An antibody Fv modelled against a BFN domain-containing protein

The starting design was an antibody Fv that sat across helices, strands and loops of a BFN domain-containing protein from Planctomycetota, with both of its chains making contact. The structures here were modelled rather than measured, so every effect on binding is a prediction.

Target sequence: MVSSVVSSHDMTFGFLTVCTTANVGMFGGYLLVDITGRPLEFHCTAPLRVTRAQEILYGATLQRYLHGEQIGGPLLKATKLTPVAVLTDRELLLHARSHGASPVVAIQETDSQDKEEEFMSLGTFQLRPHEKDMSKIDQLRPHFESLSSSIELAEPFDRIRAAIDEAQNH

Starting design: VH: QVQLQQSGAELVKPGASVKLSCKASGYMLSGSNLYWVKQRPGQGLEWIGEIISFIETANFNEKFKSKATLTVDKSSSTAYMQLSSLTSEDSAVYYCTRDFTRKYWGQGTLVTVSA VL: DIQMTQSPASLSVSVGETVTITCRASENIYFELAWYQQKQGKSPQLLVYAGEKSIDGVPSRFSGSGSGTQYSLKINSLQSEDFGSYYCQHSSFRHATFGGGTKLEIK

Numbering runs sequentially along each chain. Heavy-chain F100 lay against target D89, I107, E109, F125 and A154, while heavy-chain R98 formed a salt bridge with target E109. The light chain's third loop joined the backbone of target T20 and reached the helix carrying target R161 and D165.

The first variant changed heavy-chain T to K at position 57 and light-chain F to L at position 93. The threonine had no steady contact, while the phenylalanine packed against target R161, A162 and D165. Relative to the start, predicted binding improved, and this became the working design. The lysine paired with target D165 and E166, and the leucine reached target C19 and I164 while keeping the backbone bond to T20. Charge pairing, a closer fit or both may have helped.

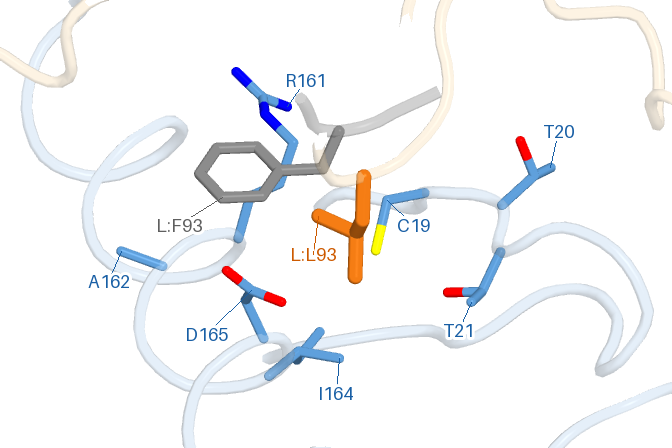
Light-chain F to L at position 93 near target C19, T20, I164 and D165, with the old side chain gray, the new one orange and target residues blue. Each close-up shows one of several predicted models, with close polar atoms joined by dashes; the text goes by what most predictions agree on, which may be fewer bonds.

Next came heavy-chain Y to S at position 27, which had no steady contact, and light-chain Y to E at position 49, which hydrogen-bonded to target Q108. The computed call was flat, so the working design stayed. Neither new residue engaged the target, suggesting that the bond to Q108 was dispensable.

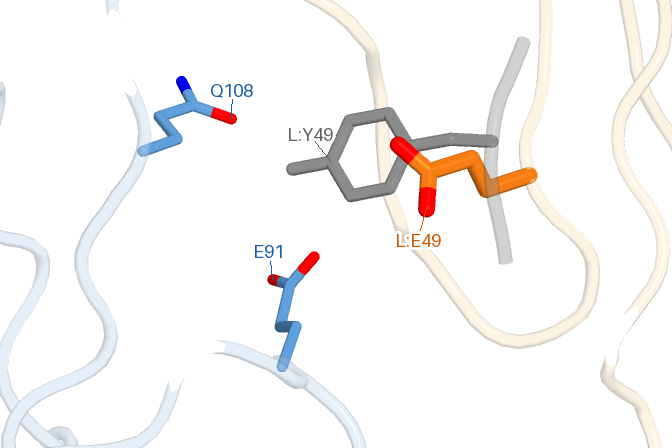
Light-chain Y to E at position 49, with target E91 and Q108.

Two heavy-chain mutations followed, G to L at position 31 and N to A at position 33. The glycine shared a backbone hydrogen bond with target E155, and the asparagine lay against target D158 and bonded to it through its backbone. This variant was predicted to be looser than the working design. The leucine merely packed against E155 and the alanine grazed D158, so lost hydrogen bonds to this acidic helix were a plausible cause.

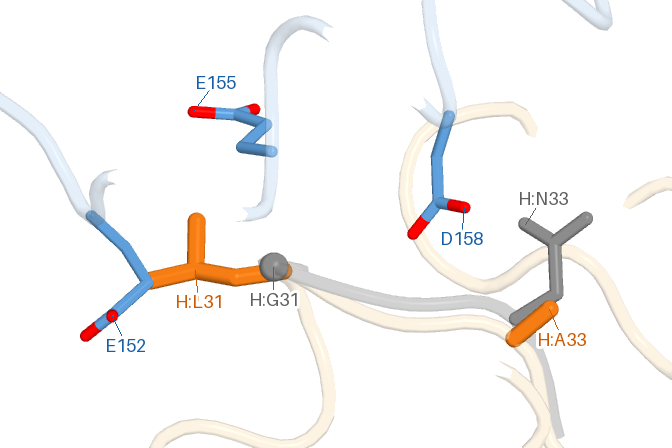
Heavy-chain G to L at position 31 and N to A at position 33, with target E152, E155 and D158.

Another heavy-chain pair was G to S at position 31, the glycine bonded to target E155, and R to Y at position 102, where the arginine rested on target E109. Modelled binding worsened sharply. The pose shifted, the serine touched target E152, and the tyrosine found no steady partner. Removing a positive charge beside E109 may have unsettled the fit.

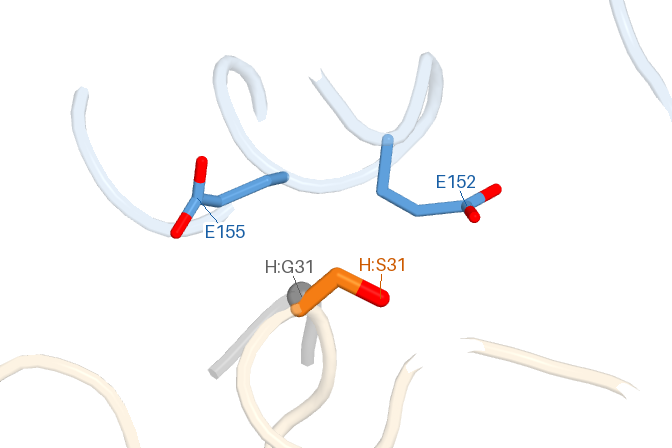
Heavy-chain G to S at position 31, with target E152 and E155.

In the light chain, S to F at position 91 and S to W at position 92 replaced one serine with no steady contact and another that brushed target T20 and T21. The variant showed reduced binding in the model. The phenylalanine grazed target R90 and the tryptophan covered T20 through A22, but several contacts elsewhere were lost. The two rings may have been too bulky together.

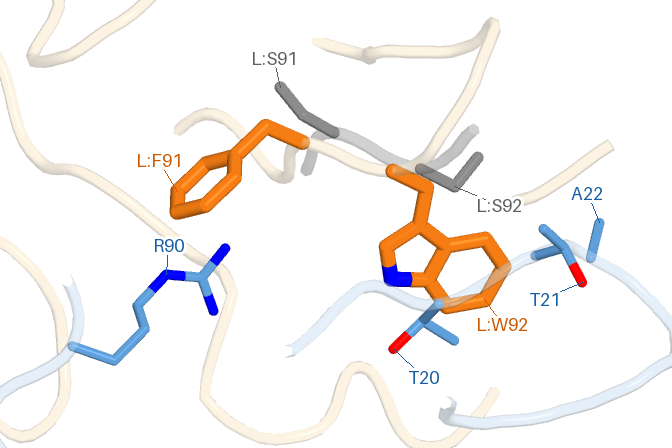
Light-chain S to F at position 91 and S to W at position 92, with target T20, T21, A22 and R90.

Heavy-chain G to S at position 31 was then paired with heavy-chain N to S at position 33, at the contacts with target E155 and D158. Affinity was estimated to be higher than that of the working design, and both mutations were carried forward. Heavy-chain S31 kept the backbone bond to E155 and also touched target E152, while heavy-chain S33 added a side-chain hydrogen bond to D158. Small hydroxyl groups seemed to suit these acids, and the earlier loss with this same position 31 serine now pointed toward its partner at position 102.

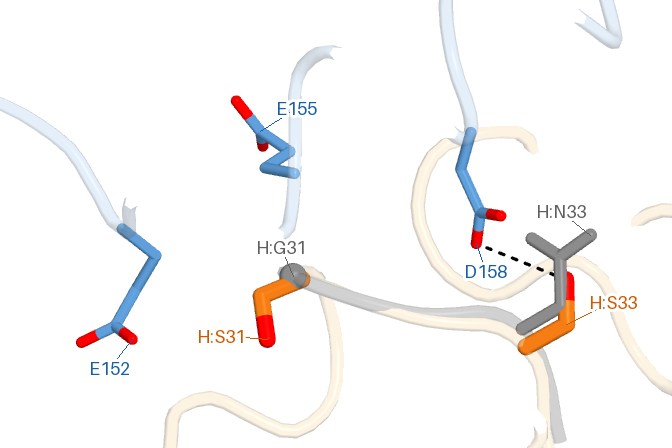
Heavy-chain G to S at position 31 and N to S at position 33, with target E152, E155 and D158.

The next variant made light-chain K to T at position 53 and R to G at position 94. The lysine lay against target E91, and the arginine formed a salt bridge with target D165 and a hydrogen bond with N169. Predicted binding deteriorated. The threonine still touched E91, but the glycine held nothing, making the lost arginine contacts the likelier explanation.

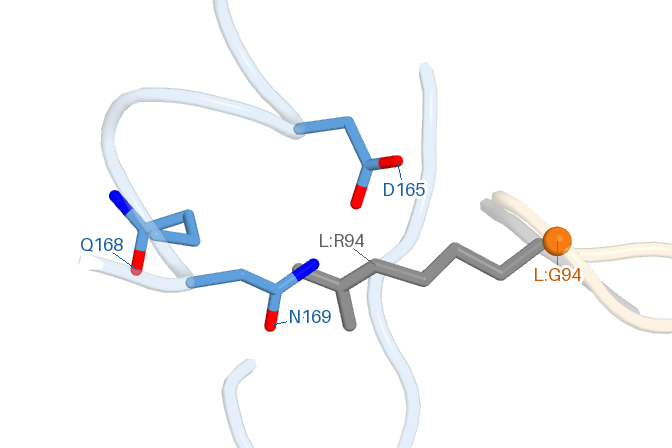
Light-chain R to G at position 94, with target D165, Q168 and N169.

Heavy-chain F to Y at position 100 came with heavy-chain T to N at position 101. The phenylalanine sat among target D89, I107, Q108, E109, F125, A154 and F157, whereas the threonine only brushed E109. Here the model called binding down. The tyrosine had no steady contact, the asparagine grazed target R90, and heavy-chain S33 lost its bonds to target D158. The partly hydrophobic pocket may have accommodated the added hydroxyl poorly.

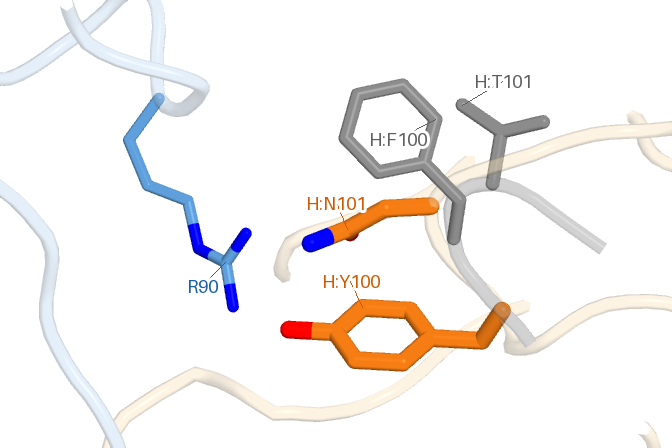
Heavy-chain F to Y at position 100 and T to N at position 101 near target R90, with the old binder laid onto the new pose.

Heavy-chain F to W at position 54 was tried with light-chain I to V at position 29. The phenylalanine packed against target D158, R159 and A162, and the isoleucine just reached target T20. The prediction was for a looser complex. The valine still grazed T20, while the tryptophan gave up A162, perhaps fitting the helix less well, though so small a contact change explained little.

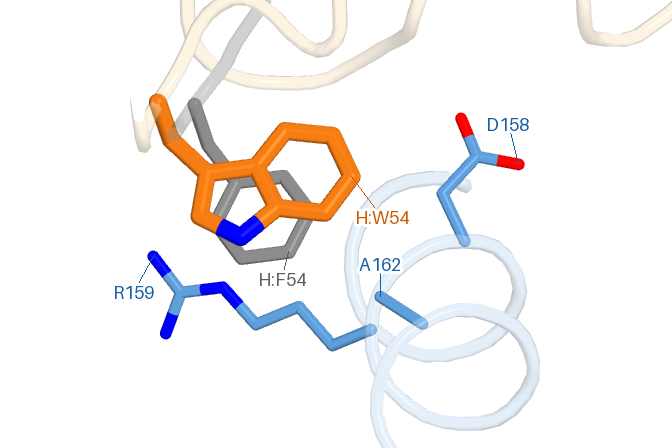
Heavy-chain F to W at position 54, with target D158, R159 and A162.

Heavy-chain M to T at position 28, which brushed target E152, accompanied heavy-chain F to H at position 100, in the pocket. The computed verdict was worsened binding. The threonine remained marginal, the histidine made no steady contact, and the bonds from heavy-chain S33 to target D158 vanished. A more polar ring probably could not hold the pocket.

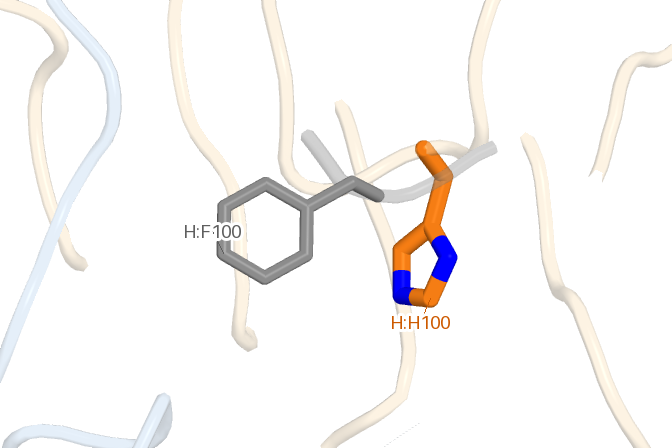
Heavy-chain F to H at position 100, with the old binder laid onto the new pose and no target residue close enough to draw.

Heavy-chain M to L at position 28, beside target E152, was combined with light-chain L to I at position 93, where the leucine touched target C19, R161 and D165. This variant showed reduced predicted binding. The new leucine packed against E152, and the isoleucine traded R161 for target I164 while keeping the backbone bond to T20. These contacts did not explain the loss.

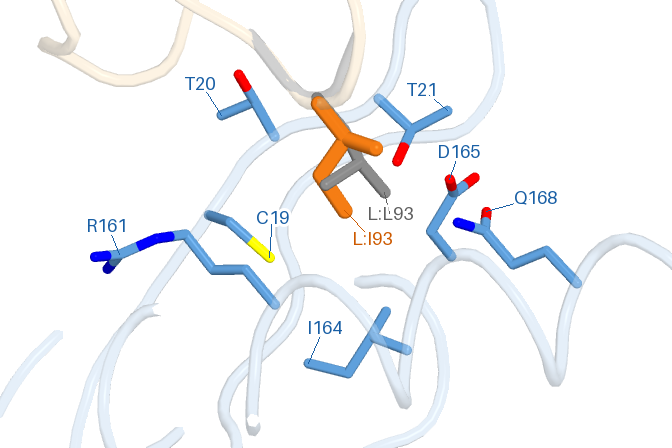
Light-chain L to I at position 93, with target C19, T20, R161, I164 and D165.

Then came heavy-chain Y to V at position 104 and light-chain Y to K at position 30. The first tyrosine rested on target E109, and the second spanned target T20, G25, M26, V50 and L66. Estimated affinity was far below that of the working design. The valine scarcely reached E109, and the lysine retained only G25 and V50. Either lost ring could have mattered, and lysine seemed a poor match for that largely nonpolar patch.

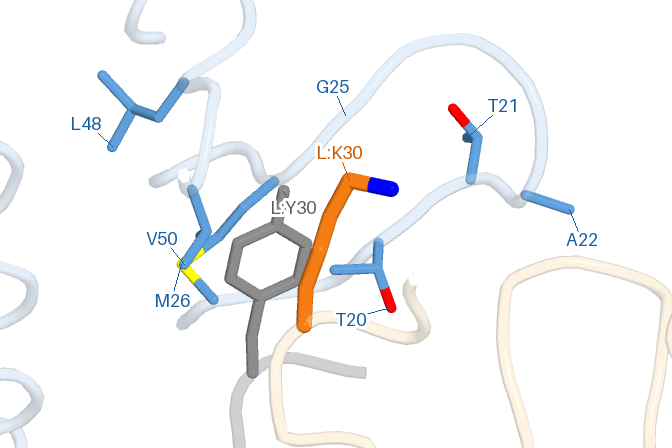
Light-chain Y to K at position 30, with target T20, G25, M26 and V50.

Heavy-chain F to Y at position 100, in the pocket, returned with heavy-chain T to D at position 101, next to target E109. Modelled binding deteriorated greatly. The tyrosine touched target D89 and bonded to the backbone of I107 but lost the remaining packing. The aspartate sat close to E109, so repulsion probably compounded the damage.

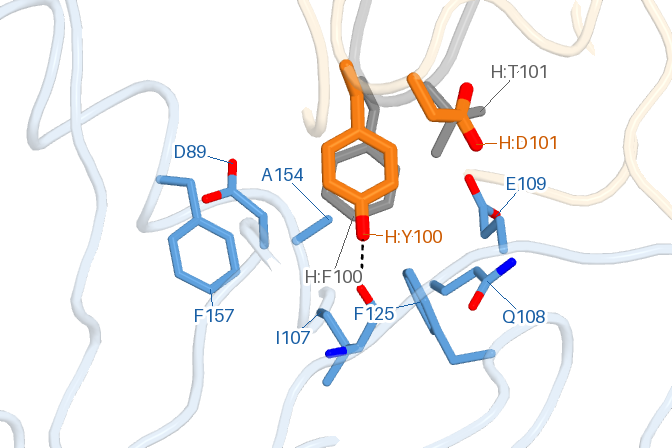
Heavy-chain F to Y at position 100 and T to D at position 101, with target D89, I107, E109 and F125.

Heavy-chain S to D at position 33 replaced the serine bonded to target D158, alongside light-chain A to S at position 50, which grazed target L92. The computed call was steeply down. The Fv could not be placed reliably, so the new contacts were unknown. An aspartate facing D158 would be expected to repel it, but this remained an inference.

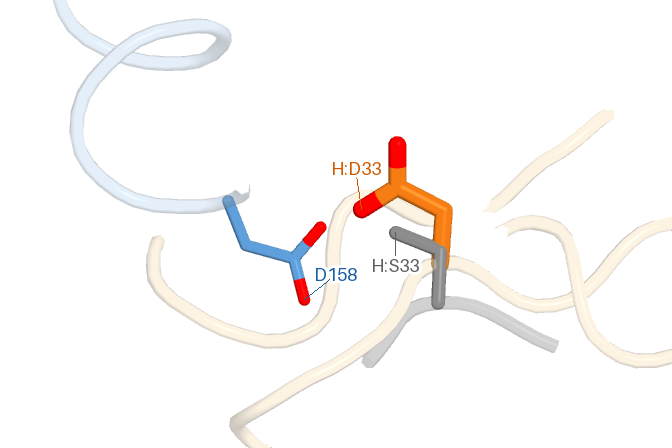
Heavy-chain S to D at position 33, with target D158.

Heavy-chain F to R at position 100, in the pocket, was paired with light-chain R to G at position 94, which held target D165 and N169. This too was predicted to be looser than the working design. The new arginine formed salt bridges with target E109, E152 and D158 but packed only against A154, and the glycine touched nothing steadily. The new charge pairs apparently could not repay the combined losses.

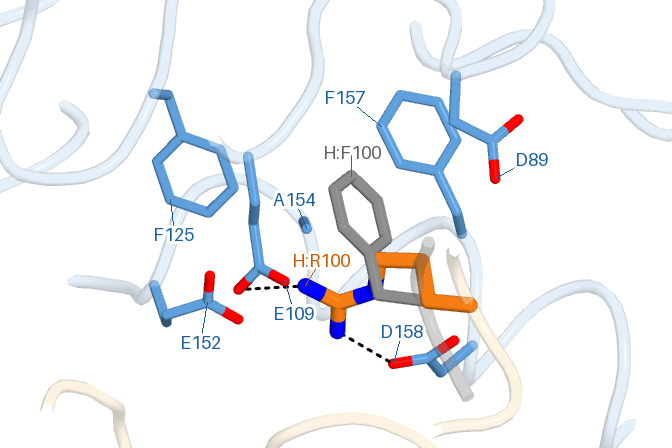
Heavy-chain F to R at position 100, with target E109, E152, A154 and D158.

Heavy-chain S to Y at position 32 and I to Y at position 52 replaced a serine that brushed target D158 and an isoleucine with no steady contact. The modelled verdict was improved binding, and this became the working design. Heavy-chain Y32 hydrogen-bonded to target E152 and covered A154 and E155, while heavy-chain Y52 lay against target D158, R161 and A162. The rings probably filled unused space along the helix, though their separate contributions were unknown.

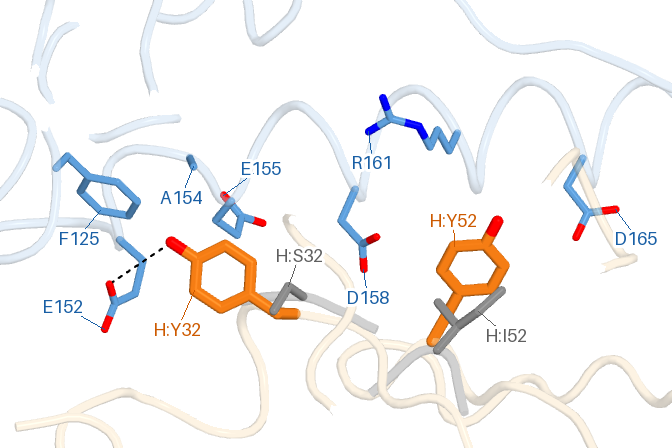
Heavy-chain S to Y at position 32 and I to Y at position 52, with target E152, A154, E155, D158 and R161.

Heavy-chain F to H at position 100, still in the pocket, was tried with light-chain E to D at position 52, which had no steady contact. The variant showed reduced binding in the model. The histidine touched only target A154, and the aspartate grazed target Q63. Lost pocket packing was again the likely reason.

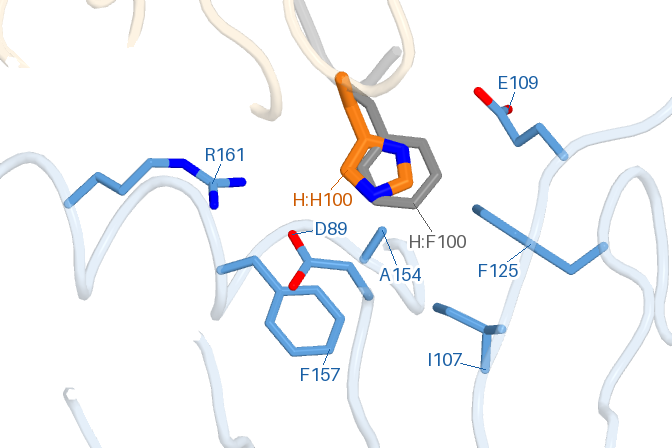
Heavy-chain F to H at position 100, with target I107, F125, A154 and F157.

The best design was therefore the one that gained the two tyrosines, and it was predicted to bind far better than the start, with a confidently modelled interface. It carried the new heavy-chain residues S31, Y32, S33, Y52 and K57, together with light-chain L93.

Final design: VH: QVQLQQSGAELVKPGASVKLSCKASGYMLSSYSLYWVKQRPGQGLEWIGEIYSFIEKANFNEKFKSKATLTVDKSSSTAYMQLSSLTSEDSAVYYCTRDFTRKYWGQGTLVTVSA VL: DIQMTQSPASLSVSVGETVTITCRASENIYFELAWYQQKQGKSPQLLVYAGEKSIDGVPSRFSGSGSGTQYSLKINSLQSEDFGSYYCQHSSLRHATFGGGTKLEIK

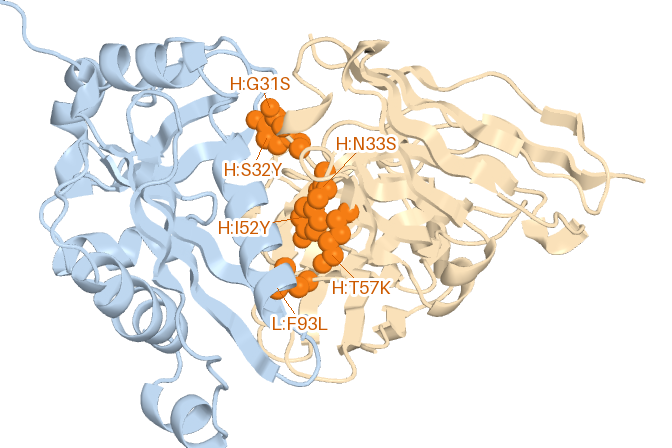
The whole final complex, with the target pale blue, the binder pale orange and side chains that differ from the start as orange spheres.

The predictions favored phenylalanine at heavy-chain position 100, against target I107, F125, A154 and F157. Every variant with tyrosine, histidine or arginine there fared worse, although each had a second mutation. Along the target's acidic stretch from E152 to E166, they favored serines at heavy-chain positions 31 and 33, tyrosines at 32 and 52, and positive charges at heavy-chain 57 and light-chain 94. They also favored keeping heavy-chain F54, R102 and Y104, with light-chain Y30 and L93 on the nonpolar surfaces around target M26 and C19. They argued against new acids facing target E109 or D158, paired bulky rings at light-chain 91 and 92, and trading pocket packing for salt bridges.